Editing an antibody Fv against a lipoyl-binding domain

The target is a bacterial lipoyl-binding domain-containing protein: MSGDGRVKAPIPGIVTQIFVQVGDAVTLGQPLLILEAMKMENQIRAPRDGTLASVNVSAGEGVTLGQLLVELA

The starting antibody Fv, with VH and VL each numbered sequentially: VH: QVQLQQSGSEMARPGASVKLPCKASGDDFNNQDIHWVKQRHGHGPEWIGNIDAGLGTVNYAEKFKNKVTLTVDRSSRTVYMHLSRLTSEDSAVYYCTRFDHNIGLDYWGQGTSLTVSS VL: DILMTQTPLSLPVSLGDQASISCRSSQNLVFSKGIILLEWYLQRPGQSPKLLIYKASNRASGVPDRFSGSGSGTDFTLKISRVEAEDLGIYYCFQTLQLPGTFGGGTKLEIK

All structures and binding outcomes here are computed predictions, not measurements.

Candidate 1. VH Asn31 to Tyr and VH His101 to Glu, and their predicted consequence for binding: a loss. The tyrosine still rests against target Arg6 and reaches Gly3, but lacks the asparagine's hydrogen bond to Arg6. The glutamate trades the histidine's hydrogen bonds with target Thr64 for bonds to the backbone of Gln67 and Leu68. The new contacts apparently fail to repay the old ones, though either edit could be responsible.

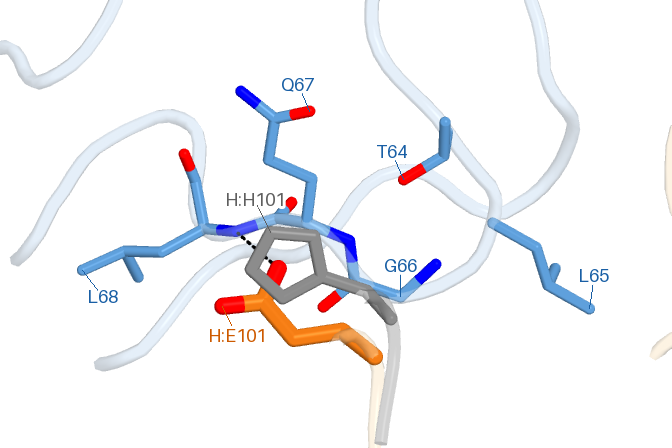
VH His101 to Glu near target Thr64, Gln67 and Leu68, with the old side chain gray, the new one orange and target residues blue. These views use one predicted model apiece and draw its polar contacts as dashes; only those that persist from model to model count as bonds in the text.

Candidate 2. Applied to the baseline, still the starting design, VL Phe31 to Trp and VL Leu97 to Gly are predicted to be detrimental to binding. The larger ring stays against target Gly62, Val63 and Thr64 and hydrogen-bonds to the Val63 backbone, but leaves Gly13. VL position 97 only grazes target Pro12 with either side chain. Polar contacts also appear elsewhere, including a salt bridge between VH Asp52 and target Lys8, so added contacts alone do not make a better design.

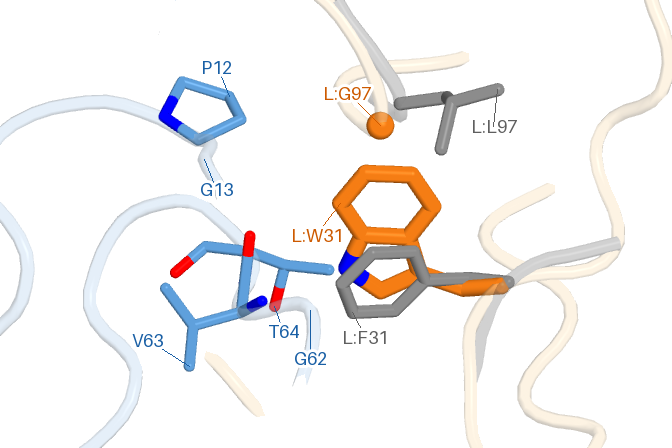
VL Phe31 to Trp and VL Leu97 to Gly near target Pro12, Gly13 and Val63, with the old binder overlaid on the new pose.

Candidate 3. Following VH Asp28 to Lys and VH His101 to Leu, the binder is expected to hold the target far less tightly. No reliable complex emerges, so only the old contacts offer clues. VH Asp28 has no stable partner in this baseline, while VH His101 hydrogen-bonds to target Thr64, which a leucine side chain cannot do. That loss may matter, as may the charge reversal at VH position 28.

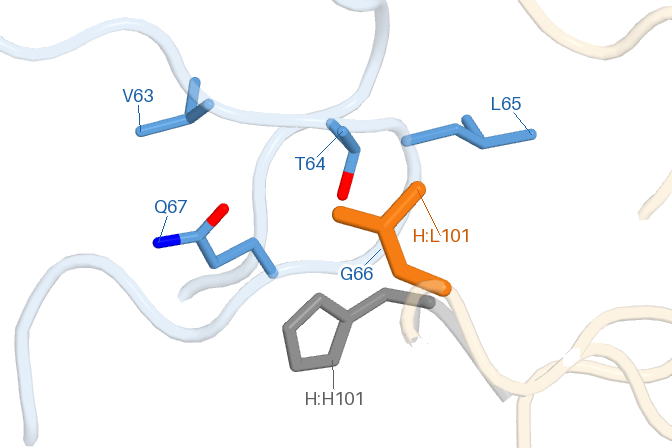
VH His101 to Leu, overlaid on the baseline pose near target Thr64, Gly66 and Gln67.

Candidate 4. A quick look at VL Phe31 to Pro and VL Ser32 to Asp: they seem to hurt predicted binding badly. In the baseline, the phenylalanine lies across target Gly13, Gly62, Val63 and Thr64, while the serine just brushes Gly62. The candidate cannot be placed with confidence. Glycines leave backbone exposed for a flat ring to cover, and proline probably gives up that cover while constraining the loop.

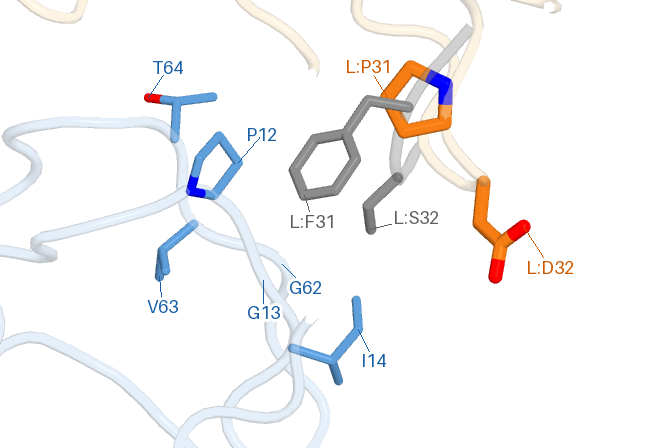
VL Phe31 to Pro and VL Ser32 to Asp, overlaid on the baseline pose near target Gly13, Gly62 and Thr64.

Candidate 5. For VH Asn30 to Thr, the computed consequence for binding is a gain. The asparagine in this CDR-H1 position only skims target Met1 and Gly3, whereas threonine settles against Gly3. Next door, VH Asn31 gains a hydrogen bond to target Lys8. The short, branched side chain may both fit the surface and steady the loop. This candidate becomes the baseline.

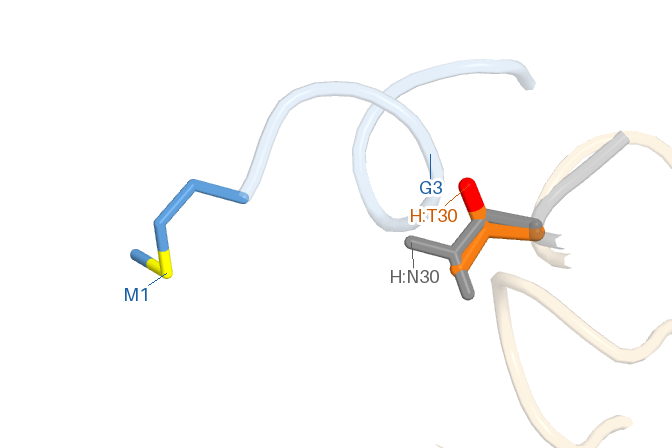
VH Asn30 to Thr beside target Met1 and Gly3.

Candidate 6. Applied to the new baseline, VL Leu99 to Tyr is predicted to be highly detrimental to binding. The leucine in CDR-L3 sits against target Ile11 and Leu65, a match of aliphatic side chains. With tyrosine, no dependable binding arrangement appears. A longer, rigid ring with a polar tip likely fits this hydrophobic spot poorly.

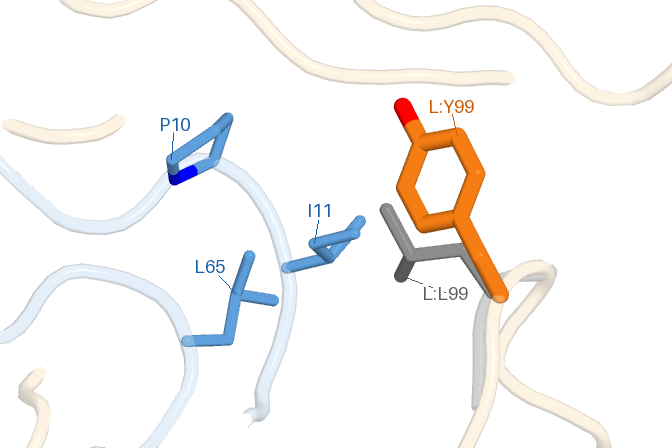
VL Leu99 to Tyr, overlaid on the baseline pose near target Pro10, Ile11 and Leu65.

Candidate 7. Following VH Thr57 to Pro and VL Phe31 to Ser, the Fv is predicted to bind much less tightly. The threonine has no lasting target contact, but the phenylalanine covers target Pro12, Gly13 and the stretch from Gly62 to Thr64. The candidate's placement is uncertain. Serine is probably too small to stand in for the ring, although proline could also distort CDR-H2.

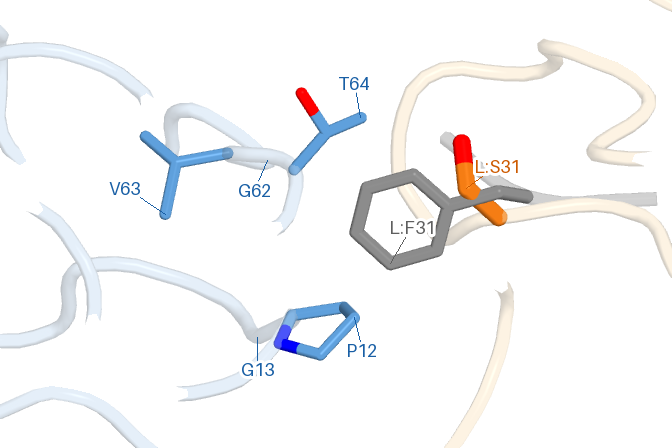
VL Phe31 to Ser, overlaid on the baseline pose near target Pro12, Gly13 and Val63.

Candidate 8. A quick pass on VH Gln32 to Leu: it seems about neutral for predicted binding. The glutamine hardly reaches target Lys8, and the leucine makes no consistent contact, so little appears to be lost or gained. The baseline stays as it is.

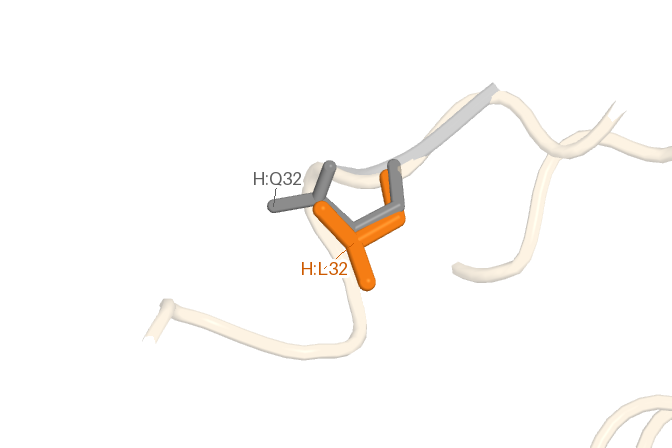
VH Gln32 to Leu, with no target residue close enough to draw.

Candidate 9. VL Leu97 to Thr and VL Gln98 to Arg, and their modelled effect on binding: a large loss. Threonine grazes target Pro12 as leucine does, and arginine takes over the glutamine's contact with target Met38. VH Asp52 even gains a salt bridge to target Lys8. The contacts do not explain this result.

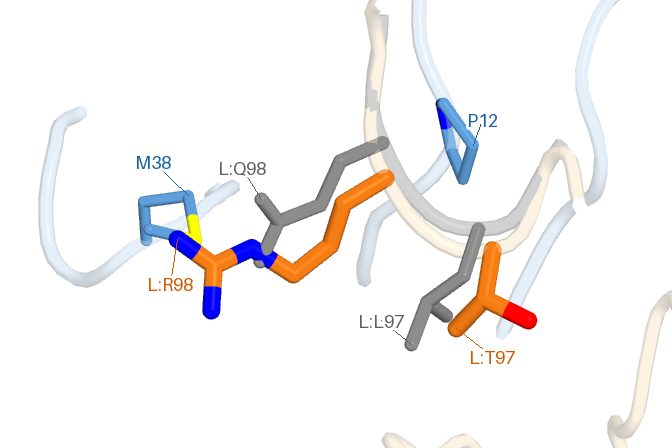
VL Leu97 to Thr and VL Gln98 to Arg beside target Pro12 and Met38.

Candidate 10. Applied together, VH Asp28 to Ser and VL Leu97 to Pro are predicted to be very damaging to binding. In the current baseline the aspartate forms a salt bridge with target Arg6, which neutral serine cannot keep. The leucine scarcely meets target Pro12, but proline could reshape CDR-L3. With no trustworthy complex to inspect, both explanations remain open.

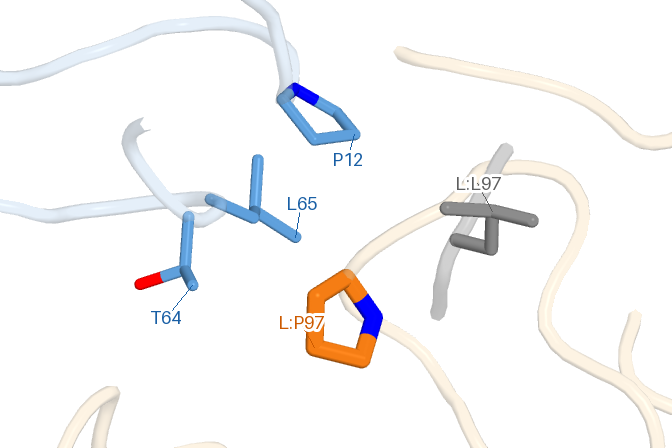
VL Leu97 to Pro near target Pro12, Thr64 and Leu65.

Candidate 11. After VH Asn31 to Leu and VH His35 to Asp, binding is expected to be far weaker. The asparagine lies against target Arg6 and hydrogen-bonds to Lys8, while the histidine lightly touches target Leu65. The candidate finds no convincing position on the target. Leucine removes a polar side chain beside basic residues, and aspartate puts a charge near a hydrophobic one, so either could be costly.

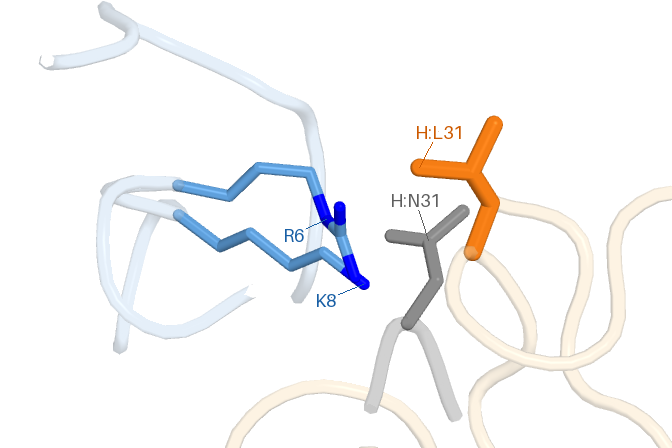
VH Asn31 to Leu beside target Arg6 and Lys8.

Candidate 12. A quick look at VH Leu55 to Thr and VL Gly101 to Leu: they seem to help predicted binding. Threonine keeps the contacts with target Asp4 and Pro47, and its polarity may suit the aspartate. Where glycine offers no steady contact, the new leucine reaches target Leu65, taking over from VL Leu99. Better hydrophobic cover is a plausible reason, but neither edit is tested alone. Both enter the baseline.

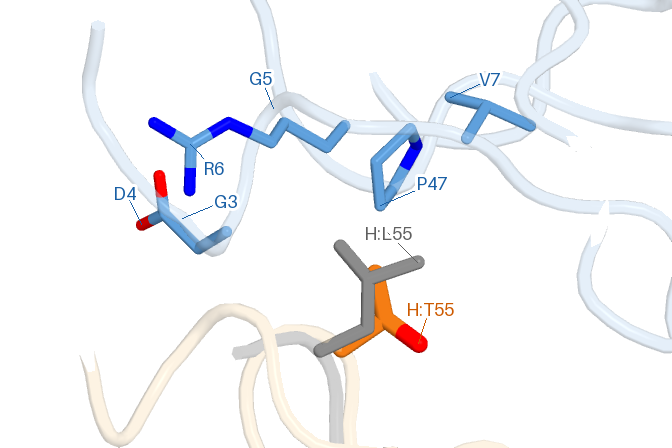
VH Leu55 to Thr near target Asp4, Arg6 and Pro47.

Candidate 13. For VH Gln32 to Glu and VH Gly54 to Met, the predicted consequence for binding is a loss. Glutamate comes marginally within reach of target Lys8, and methionine presses on target Gly3 and Asp4, which the glycine only skims. Meanwhile, VH Asp28 loses its salt bridge to target Arg6, VH Asn31 a hydrogen bond to target Lys8, and VH Thr55 its contact with target Asp4. The added bulk may push these partners apart.

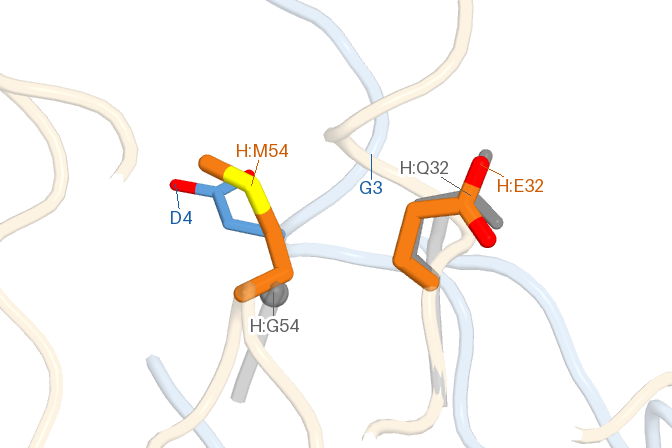
VH Gln32 to Glu and VH Gly54 to Met, shown with target Gly3 and Asp4.

Candidate 14. Applied to the baseline, VH Gln32 to Leu and VH Ala53 to Thr are predicted to be beneficial for binding. Neither position holds a stable target contact before or after, and VH Asn31 loses its backbone hydrogen bond to target Lys8, so the contacts leave the gain unexplained. The leucine edit is about neutral on an earlier baseline in candidate 8, which points tentatively to the threonine or the combination. Both edits are carried forward.

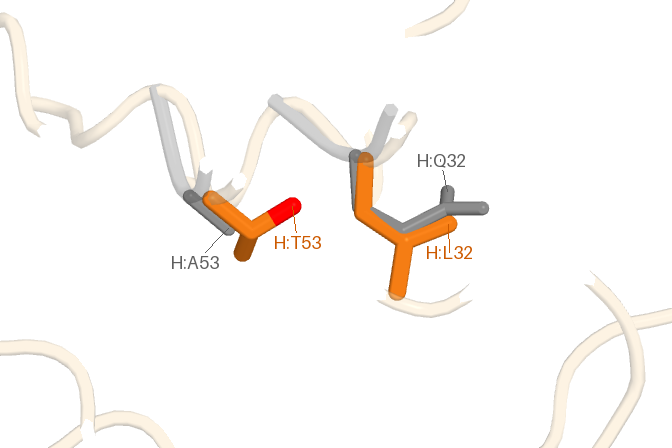
VH Gln32 to Leu and VH Ala53 to Thr, with no target residue near enough to show.

Candidate 15. Following VH Thr30 to Ile and VH Asp52 to Leu, the Fv is predicted to bind far less tightly. In the baseline, the threonine rests on target Gly3 and the aspartate sits at the fringe of target Arg6 and Lys8. The candidate yields no reliable complex. Removing a hydroxyl and a negative charge may leave these loops too greasy for that basic patch.

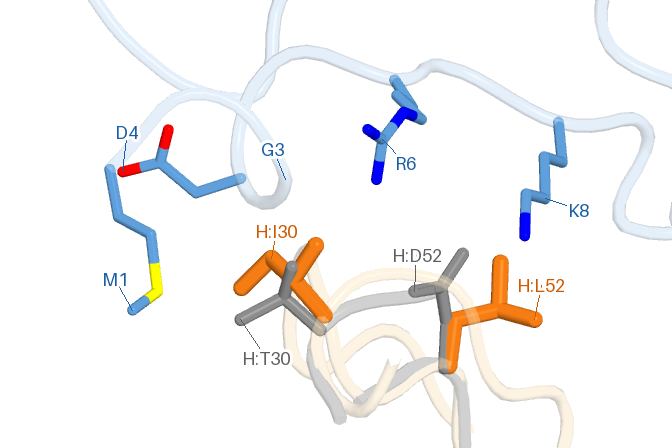
VH Thr30 to Ile and VH Asp52 to Leu, overlaid on the baseline pose near target Gly3, Arg6 and Lys8.

The best design is candidate 14, which has a confidently modelled interface and is predicted to bind far better than the start. It carries VH Asn30 to Thr, VH Gln32 to Leu, VH Ala53 to Thr, VH Leu55 to Thr and VL Gly101 to Leu.

Its sequence: VH: QVQLQQSGSEMARPGASVKLPCKASGDDFTNLDIHWVKQRHGHGPEWIGNIDTGTGTVNYAEKFKNKVTLTVDRSSRTVYMHLSRLTSEDSAVYYCTRFDHNIGLDYWGQGTSLTVSS VL: DILMTQTPLSLPVSLGDQASISCRSSQNLVFSKGIILLEWYLQRPGQSPKLLIYKASNRASGVPDRFSGSGSGTDFTLKISRVEAEDLGIYYCFQTLQLPLTFGGGTKLEIK

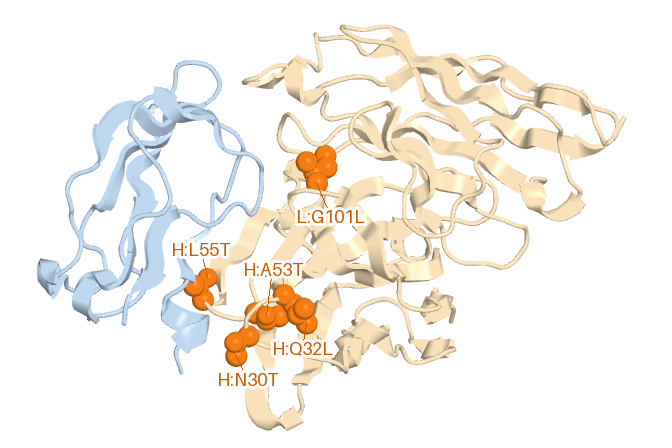
The final complex, with the target pale blue, the binder pale orange and side chains that differ from the start as orange spheres.

Around target Arg6 and Lys8, the predictions favor polar partners: an acid at VH Asp28 and a hydrogen-bonding amide at VH Asn31. Compact threonines at VH positions 30 and 55 meet target Gly3, Asp4 and Pro47, while VH Asn59 bonds to the target's Pro10 backbone.

Around target Ile11 and Leu65, they favor the hydrophobic side chains of VL Leu99, VL Leu101 and VH Phe99. The surface near target Thr64 appears to suit the flat ring of VL Phe31, with VL Leu37 alongside and a hydrogen bond from VH His101. VL Gln98 covers target Met38.

The clearest thing to avoid is tyrosine at VL position 99. On the evidence of paired edits only, the predictions also disfavor replacing VL Phe31, VL Leu97 or VH His101, adding bulk at VH Gly54, and stripping acidic or amide side chains from VH positions 28, 31 and 52.